# Designing a minibinder for ribonuclease VapC

The target is ribonuclease VapC from Spirochaetota.

Target sequence: MIFLDTHVAVWLFADKRLVPQEVLALIDAEEAFISPMAALETEYLCEIGRIAVDSRTILAALGESIGLRVEERHLARALLAARDLKWTRDPFDRIIVAHAEAMSAPLVTRDSTVLQHCRLARWGPA

Starting binder sequence: MSFEEFFQRFLRSLRRYFKEELSEIAAELRASGESPSAEEVEAEVMAVLEQHFEAIIEQRRRRRRRRRRRRLRQ

The predicted pose of the binder on its target:
């Protein structure tokens, strides 16, 4: 299994050319999941005008195109563990990273801070 | 619907996902000598989530150029 962060899901939905080919290949080779917190973040981004499409539309489209699913297991553990992730102050990132760690799953992200501090974080290609 | 309303509906829908997990966490904490109920663990989880939600809302209100003073100083 592999987790996608919020921005990766948005990029795959809006314009997959923003995602390097090796990262696309990684996502296609695994069962792709997102945390419910990443789904919540897409709704937040829609509300504040950063994206034009709501969470439900993104999830439905990615469910059809790449088999994306929302992973609800271990979310409570992730929320409790997120208190200890002091290297980031972004609440969504803390919970999303903690959730991937609770599932022992790779997390696809371009965020340099997450890549530096989370051993499961990947931006594959290069 | 506002993000706060969506967030509250999202919290209510999460209880289905938490049911078995909260029992597992409570059982694990029992092995450590203190034995909170599943309801106490749920309360802590929800409090952590609500704390993060409040921080996001406060941050966005400030950045939305509230500047607090609309220009009464002009």
């Amino acid at each position: 299994m592999i987790f996608l962060d919020t921005h990766v899901a948005v990029w795959l939905f809006a314009d997959k050319r923003l995602v390097p080919q090796e990262v696309l290949a990684l996502i296609d080779a695994e069962e792709a999941f997102i945390s419910p917190m990443a789904a919540l973040e897409t709704e937040y981004l829609c509300e504040i005008g950063r994206i034009a499409v709501d969470s439900r539309t993104i999830l439905a489209a990615l469910g059809e195109s790449i088999g994306l699913r929302v992973e609800e297991r271990h979310l409570a553990r992730a929320l409790l563990a997120a208190r200890d992730l002091k290297w980031t102050r972004d609440p969504f990132d803390r919970i999303i990273v903690a959730h991937a760690e609770a599932m022992s799953a790779p997390l696809v992200t371009r965020d340099s801070t997450v890549l530096q501090h989370c051993r499961l974080a990947r931006w594959g290609p290069a | 619907m506002s993000f706060e309303e969506f967030f509250q509906r999202f919290l209510r829908s999460l209880r289905r996902y938490f049911k078995e997990e909260l029992s597992e966490i409570a059982a694990e904490l029992r092995a450590s000598g203190e034995s909170p109920s599943a309801e106490e663990v749920e309360a802590e989880v929800m409090a952590v989530l609500e704390q993060h939600f409040e921080a996001i809302i406060e941050q966005r209100r400030r950045r939305r150029r509230r500047r607090r003073r609309r220009r009464l100083r002009q």

All structures and binding effects here are computed predictions, not laboratory measurements.

## Trial 1

Should Glu21→Leu, in the starting binder's first helix, go into affinity maturation?

No; it is predicted to undermine binding. Glu21 lies against the target's His74, Ala76 and Arg77 and hydrogen-bonds to the backbone of Leu75, Ala76 and Arg77. Leucine's side chain cannot accept hydrogen bonds, which may explain why the variant has no reliable modelled placement. The starting design remains the current lead.

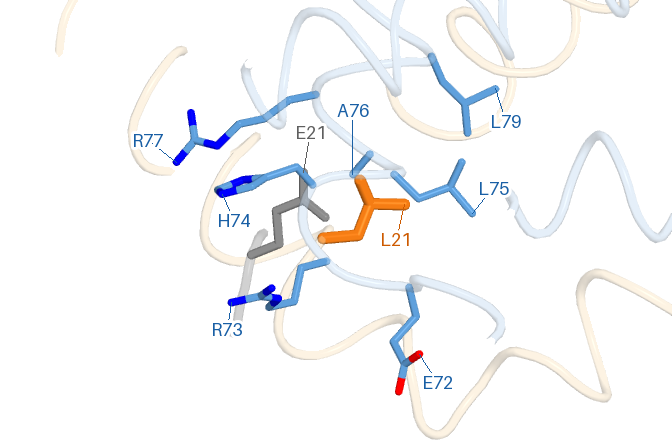
Glu21→Leu is overlaid on the earlier pose near target His74, Leu75, Ala76 and Arg77, with the old side chain gray, the new one orange and target residues blue. In every panel, a dashed line is a polar contact in that particular model; some don't hold up in repeat predictions, and the text doesn't count them.

## Trial 2

Is the variant with Leu22→Lys and Glu44→Ser worth pursuing?

No, it is predicted to bind worse. Binder Leu22 only grazes target Ala76, while binder Glu44, in the second helix, rests on target Leu80 and forms a salt bridge with Arg83. Serine may be too short to reach, or lysine may disturb the binder's own packing. The pose is uncertain, and neither change can be blamed alone.

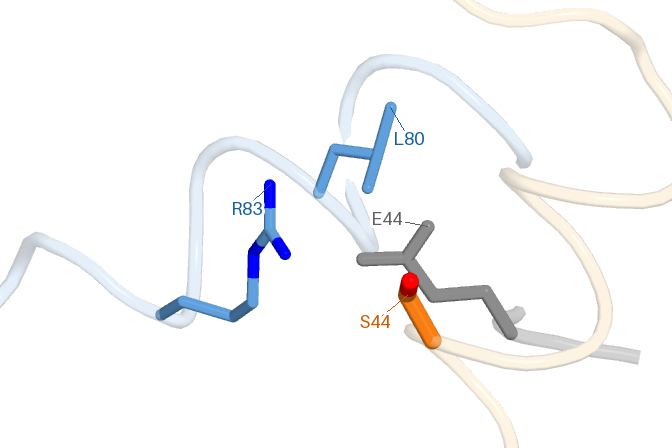
Glu44→Ser is shown with target Leu80 and Arg83.

## Trial 3

Do Leu14→Phe, Glu44→Tyr, Val48→Phe and Leu49→Lys together improve, impair or maintain binding?

They likely impair it, according to the prediction. The original residues cover the target's Leu75, Leu79, Leu80 and Arg83. Three new rings could crowd this surface, and Lys49 would bring a charge to hydrophobic Leu79. No dependable pose emerges to test either idea.

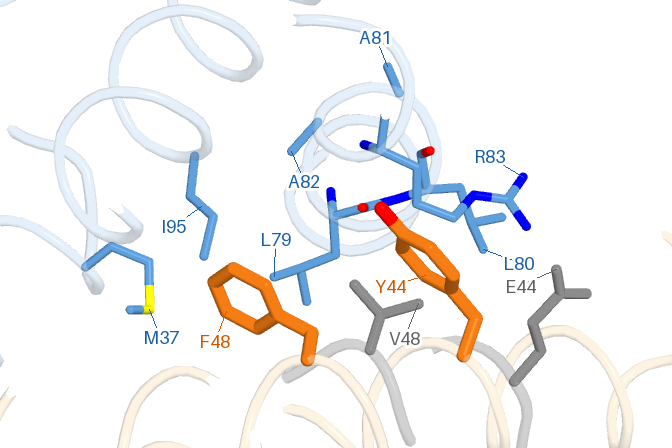
Glu44→Tyr and Val48→Phe are overlaid on the earlier pose near target Leu79, Leu80 and Arg83.

## Trial 4

Suppose you need a binder at least as good as the current lead. Does Tyr17→Leu clear that bar?

Yes, its predicted binding roughly matches. Either side chain at this first-helix position leans on Glu72 in a target loop, so the ring appears dispensable. Without a gain, the change is not kept.

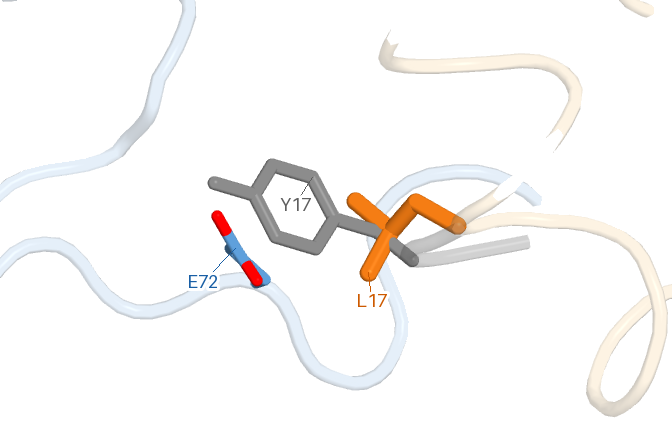
Tyr17→Leu is shown with target Glu72.

## Trial 5

Is Glu24→Gln affinity-enhancing, affinity-reducing or neutral?

It is predicted to be neutral. The salt bridge to target Arg77 fades to a glancing contact. Binder Glu28 also pairs with that arginine in the current lead, which may cushion the loss. Glu24 stays.

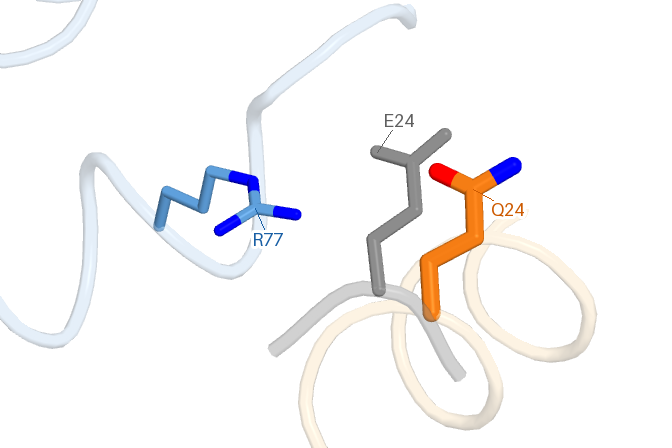
Glu24→Gln is shown with target Arg77.

## Trial 6

Does the variant with Ile25→Asp and Val41→Phe bind more tightly than the current lead?

No, it is expected to bind less tightly. Binder Ile25 lies along target Arg77, and Val41 just brushes target Leu80. Aspartate could complement the arginine's charge but gives up nonpolar surface, while phenylalanine may crowd the space between the binder's helices. The variant cannot be placed with confidence, so both explanations are tentative.

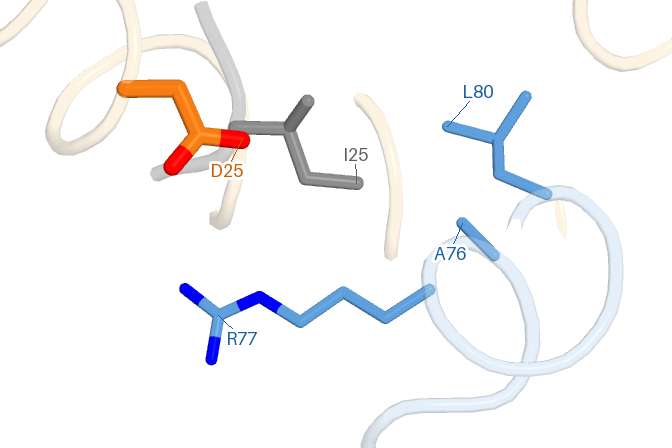
Ile25→Asp is shown with target Ala76, Arg77 and Leu80.

## Trial 7

Should Glu44→Gln go into affinity maturation?

It is optional; predicted binding seems unaffected. A hydrogen bond replaces the salt bridge to target Arg83, and the Leu80 contact goes. Binder Val48 and Ala55 pick up target Leu79 and Pro91, respectively. A long polar side chain apparently suffices without the charge. The current lead stands.

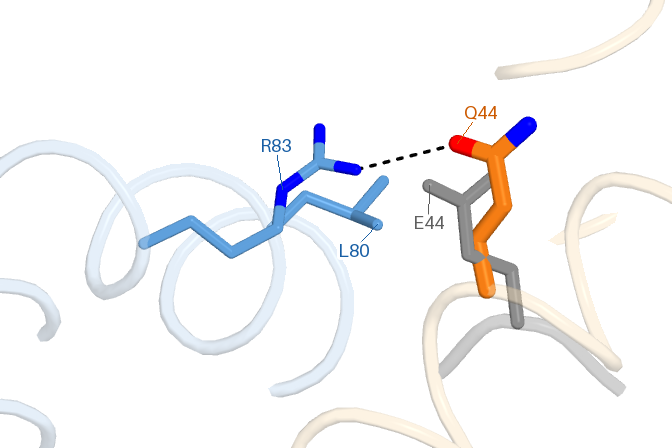
Glu44→Gln is shown with target Leu80 and Arg83.

## Trial 8

Is Arg60→Trp worth pursuing?

Not for binding, which is predicted to stay about the same. In the second helix, Arg60 hardly reaches target Ile48, whereas tryptophan settles against Tyr44 and Ile48. However, binder Phe7 loses target Leu40 and Phe10 loses Pro36, perhaps cancelling the benefit. The change is set aside.

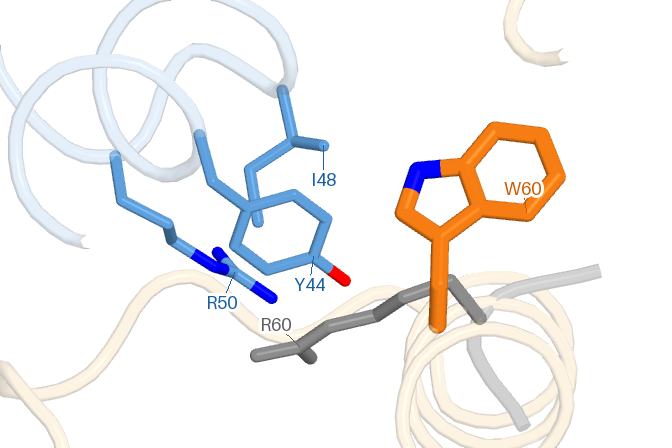
Arg60→Trp is shown with target Tyr44, Ile48 and Arg50.

## Trial 9

What is your estimate for Phe18→Tyr with Glu28→Leu: improved, impaired or maintained binding?

The prediction points to impaired binding. Binder Phe18 sits on the target's nonpolar Leu75, Ala76 and Leu79, where an added hydroxyl could be buried without a partner. Leucine at 28 cannot keep the salt bridge to target Arg77. Either could matter, and no trustworthy pose is found.

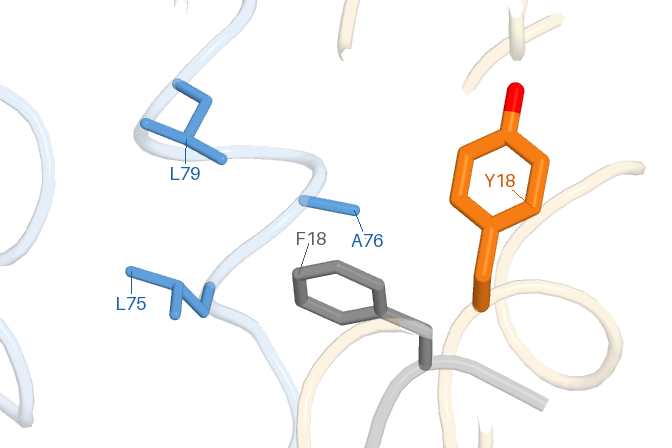
Phe18→Tyr is shown with target Leu75, Ala76 and Leu79.

## Trial 10

Does Phe6→His at least equal the current lead?

Yes, and it far surpasses it in predicted binding. Early in the first helix, Phe6 touches target Leu40 and Glu43. Histidine gives up Leu40 but stays against Glu43 and hydrogen-bonds to it. Giving that carboxylate a polar partner probably explains the gain, which comes even though binder His52 loses target Ile95. This variant becomes the current lead.

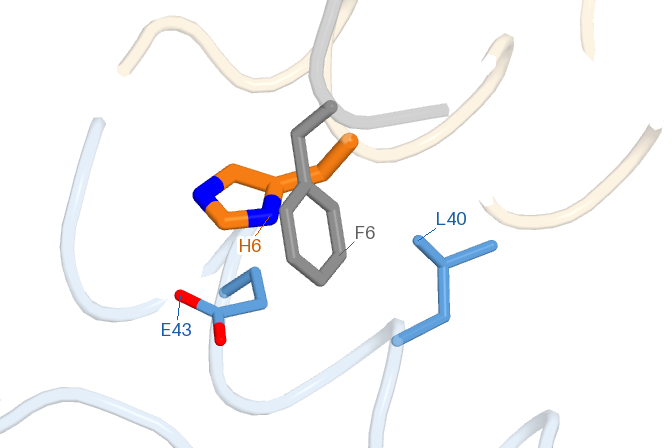
Phe6→His is shown with target Leu40 and Glu43.

## Trial 11

How would you classify Tyr17→Asn with His52→Phe: enhancing, reducing or neutral?

The pair is predicted to enhance affinity. Asn17 hydrogen-bonds to target Glu72, which tyrosine merely touched. In the second helix, His52 contacts target Pro91 and hydrogen-bonds to Arg94; phenylalanine trades that bond for a hydrophobic patch of Met37, Leu40, Pro91, Phe92 and Ile95.

Both changes plausibly suit their surroundings, but their contributions cannot be separated. Both are carried forward, although binder Glu4 now sits near the like-charged target Glu47.

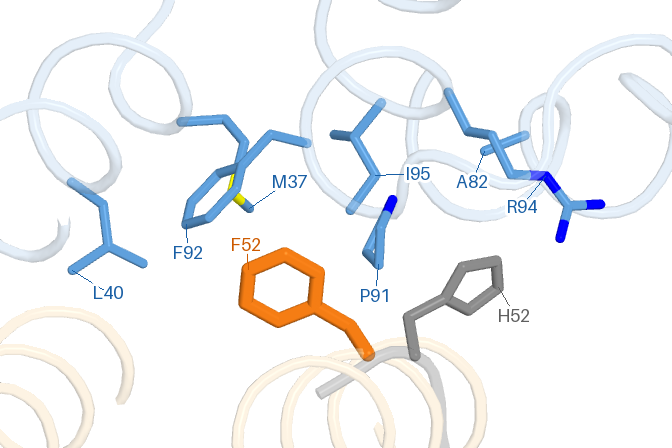
His52→Phe is shown with target Met37, Leu40, Pro91, Phe92, Arg94 and Ile95.

## Trial 12

Do Phe18→Ser, Phe53→Met, Ile56→Val and Arg60→Ile together give tighter binding than the current lead?

Yes, the modelled binding is tighter. Ser18 abandons most of phenylalanine's contacts, while binder Leu14 gains target Leu79. Met53 reaches target Pro91 and Phe92, where Phe53 had no lasting contact. Val56 keeps target Tyr44 and Phe92 but releases Pro91. Ile60 rests on target Tyr44 and Glu47, replacing the salt bridge Arg60 had by now formed with Glu47.

The second helix may fit better, and binder Glu4 no longer approaches target Glu47, but no single change can take the credit. All four enter the current lead.

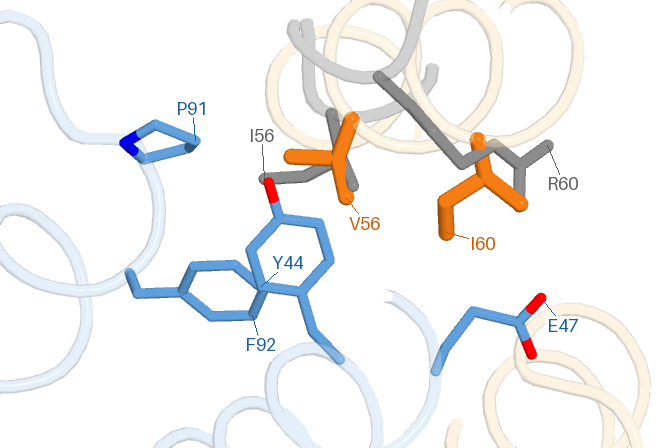
Ile56→Val and Arg60→Ile are shown with target Tyr44, Glu47, Pro91 and Phe92.

## Trial 13

Should Val45→Trp and Ile60→Leu go into affinity maturation?

No; they are predicted to undermine binding severely. Trp45 touches the same target residues as valine (Ala76, Leu79 and Leu80), while Leu60 keeps Tyr44 but loses Glu47. Binder Phe3 loses its backbone hydrogen bond with target Glu47, and Glu24 its salt bridge to Arg77. Tryptophan's bulk may shift the whole binder, though it is not tested alone.

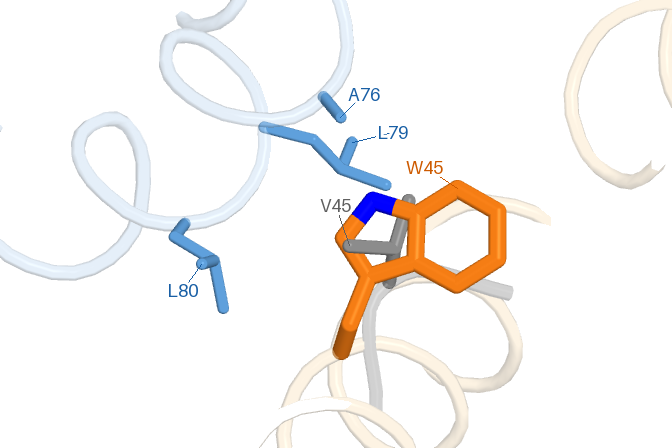
Val45→Trp is shown with target Ala76, Leu79 and Leu80.

## Trial 14

Is Ile25→Met with Glu28→Asp worth pursuing?

Not for binding; the prediction is essentially unchanged. Methionine keeps isoleucine's contacts with target Arg77 and Leu80 and adds Ala76, while aspartate preserves the salt bridge to Arg77. Each retains the original chemistry, which may explain the tie. Neither is adopted.

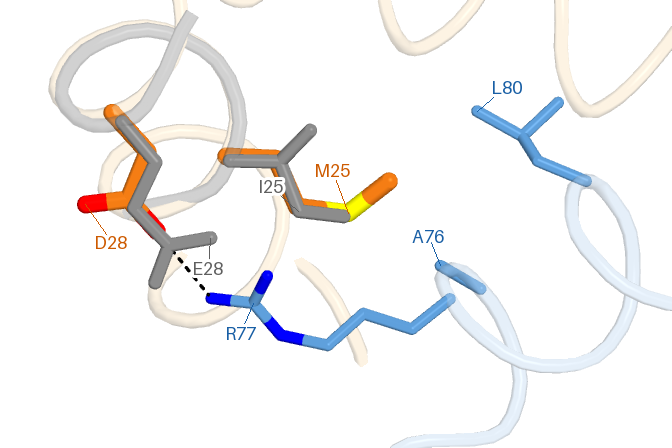
Ile25→Met and Glu28→Asp are shown with target Ala76, Arg77 and Leu80.

## Trial 15

Will His6→Asn with Phe52→Leu improve, impair or maintain binding?

The pair likely maintains it, as computed. Asparagine preserves the hydrogen bond to target Glu43, suggesting that a donor matters more here than a ring. In the current lead, Phe52 touches target Ala82, Pro91, Arg94 and Ile95; leucine keeps only the last two. Binder Arg63 gains a hydrogen bond to target Ile48's backbone, and Arg67 a salt bridge to Glu47. The current lead stands.

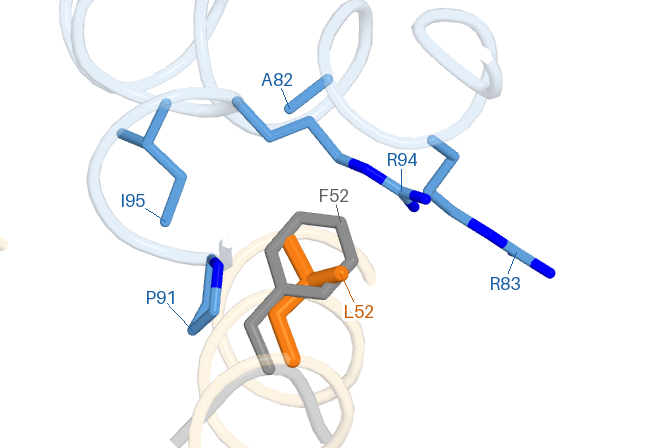
Phe52→Leu is shown with target Ala82, Pro91, Arg94 and Ile95.

## Trial 16

Does Phe52→Leu alone bind at least as well as the current lead?

Yes, it is predicted to match it. Leucine again holds target Arg94 and Ile95, and the same bonds from binder Arg63 and Arg67 appear, perhaps offsetting its smaller footprint. Comparison with Trial 15 suggests that His6→Asn is itself about neutral. Phe52 stays.

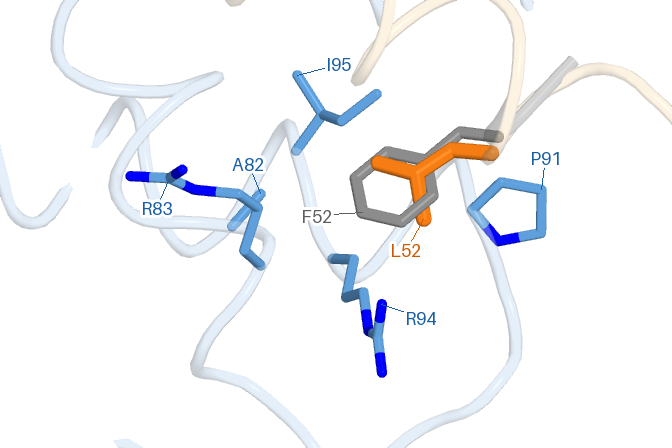
Phe52→Leu is shown with target Ala82, Arg83, Pro91, Arg94 and Ile95.

## Trial 17

Does Glu21→Asp count as affinity-enhancing, affinity-reducing or neutral?

It is neutral in the prediction. Glutamate hydrogen-bonds to the backbone of target Ala76 and Arg77, whereas the shorter aspartate bonds to His74 and its backbone. Set beside the leucine of Trial 1, this suggests that accepting hydrogen bonds matters more than exact length. Glu21 stays.

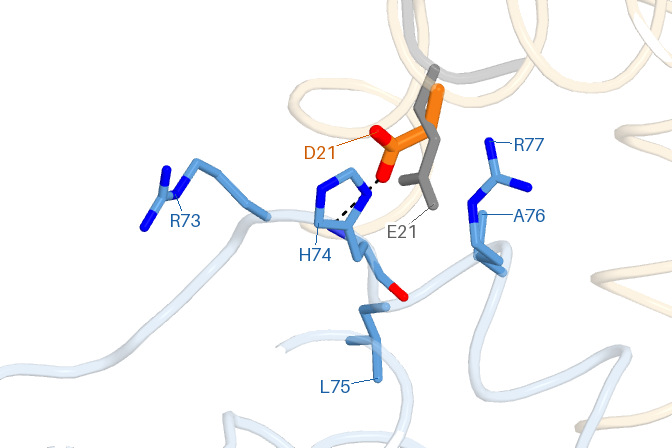
Glu21→Asp is shown with target His74, Ala76 and Arg77.

## The resulting design

The best design overall comes from Trial 12 and combines Phe6→His, Tyr17→Asn, Phe18→Ser, His52→Phe, Phe53→Met, Ile56→Val and Arg60→Ile. It has a confidently modelled interface and is predicted to bind far better than the start.

Final binder sequence: MSFEEHFQRFLRSLRRNSKEELSEIAAELRASGESPSAEEVEAEVMAVLEQFMEAVIEQIRRRRRRRRRRRLRQ

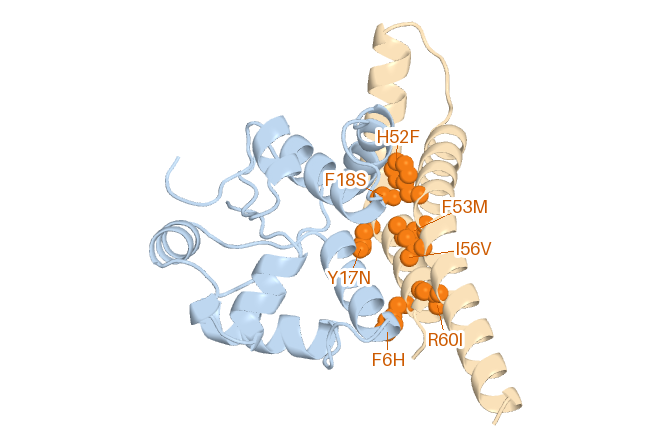
The whole final complex shows the target in pale blue, the binder in pale orange and side chains that differ from the start as orange spheres.

## What this target wants from a binder

The predictions favor hydrogen-bonding side chains at two binder positions above all: histidine or asparagine at 6, facing target Glu43, and a carboxylate at 21, beside target residues 74–77. Asn17 opposite target Glu72 fits this pattern, though it is never tested alone. Binder positions 24, 28 and 44 offer acids to target Arg77 and Arg83, with glutamine tolerated at either 24 or 44.

Elsewhere, the favored surface is hydrophobic. Binder Phe3 and Phe10 cover the area around target Leu40, while Leu14, Ile25, Val45 and Leu49 meet the stretch from target Leu75 to Leu80. Phenylalanine or leucine at 52, with Met53, Val56 and Ile60, covers target Tyr44 and residues around Pro91 and Ile95.

The predictions argue against phenylalanine at binder position 6 and leucine at 21. Less certainly, because the evidence comes from combined changes, they discourage bulky rings at 41, 45 and 48 and charges at 25 and 49.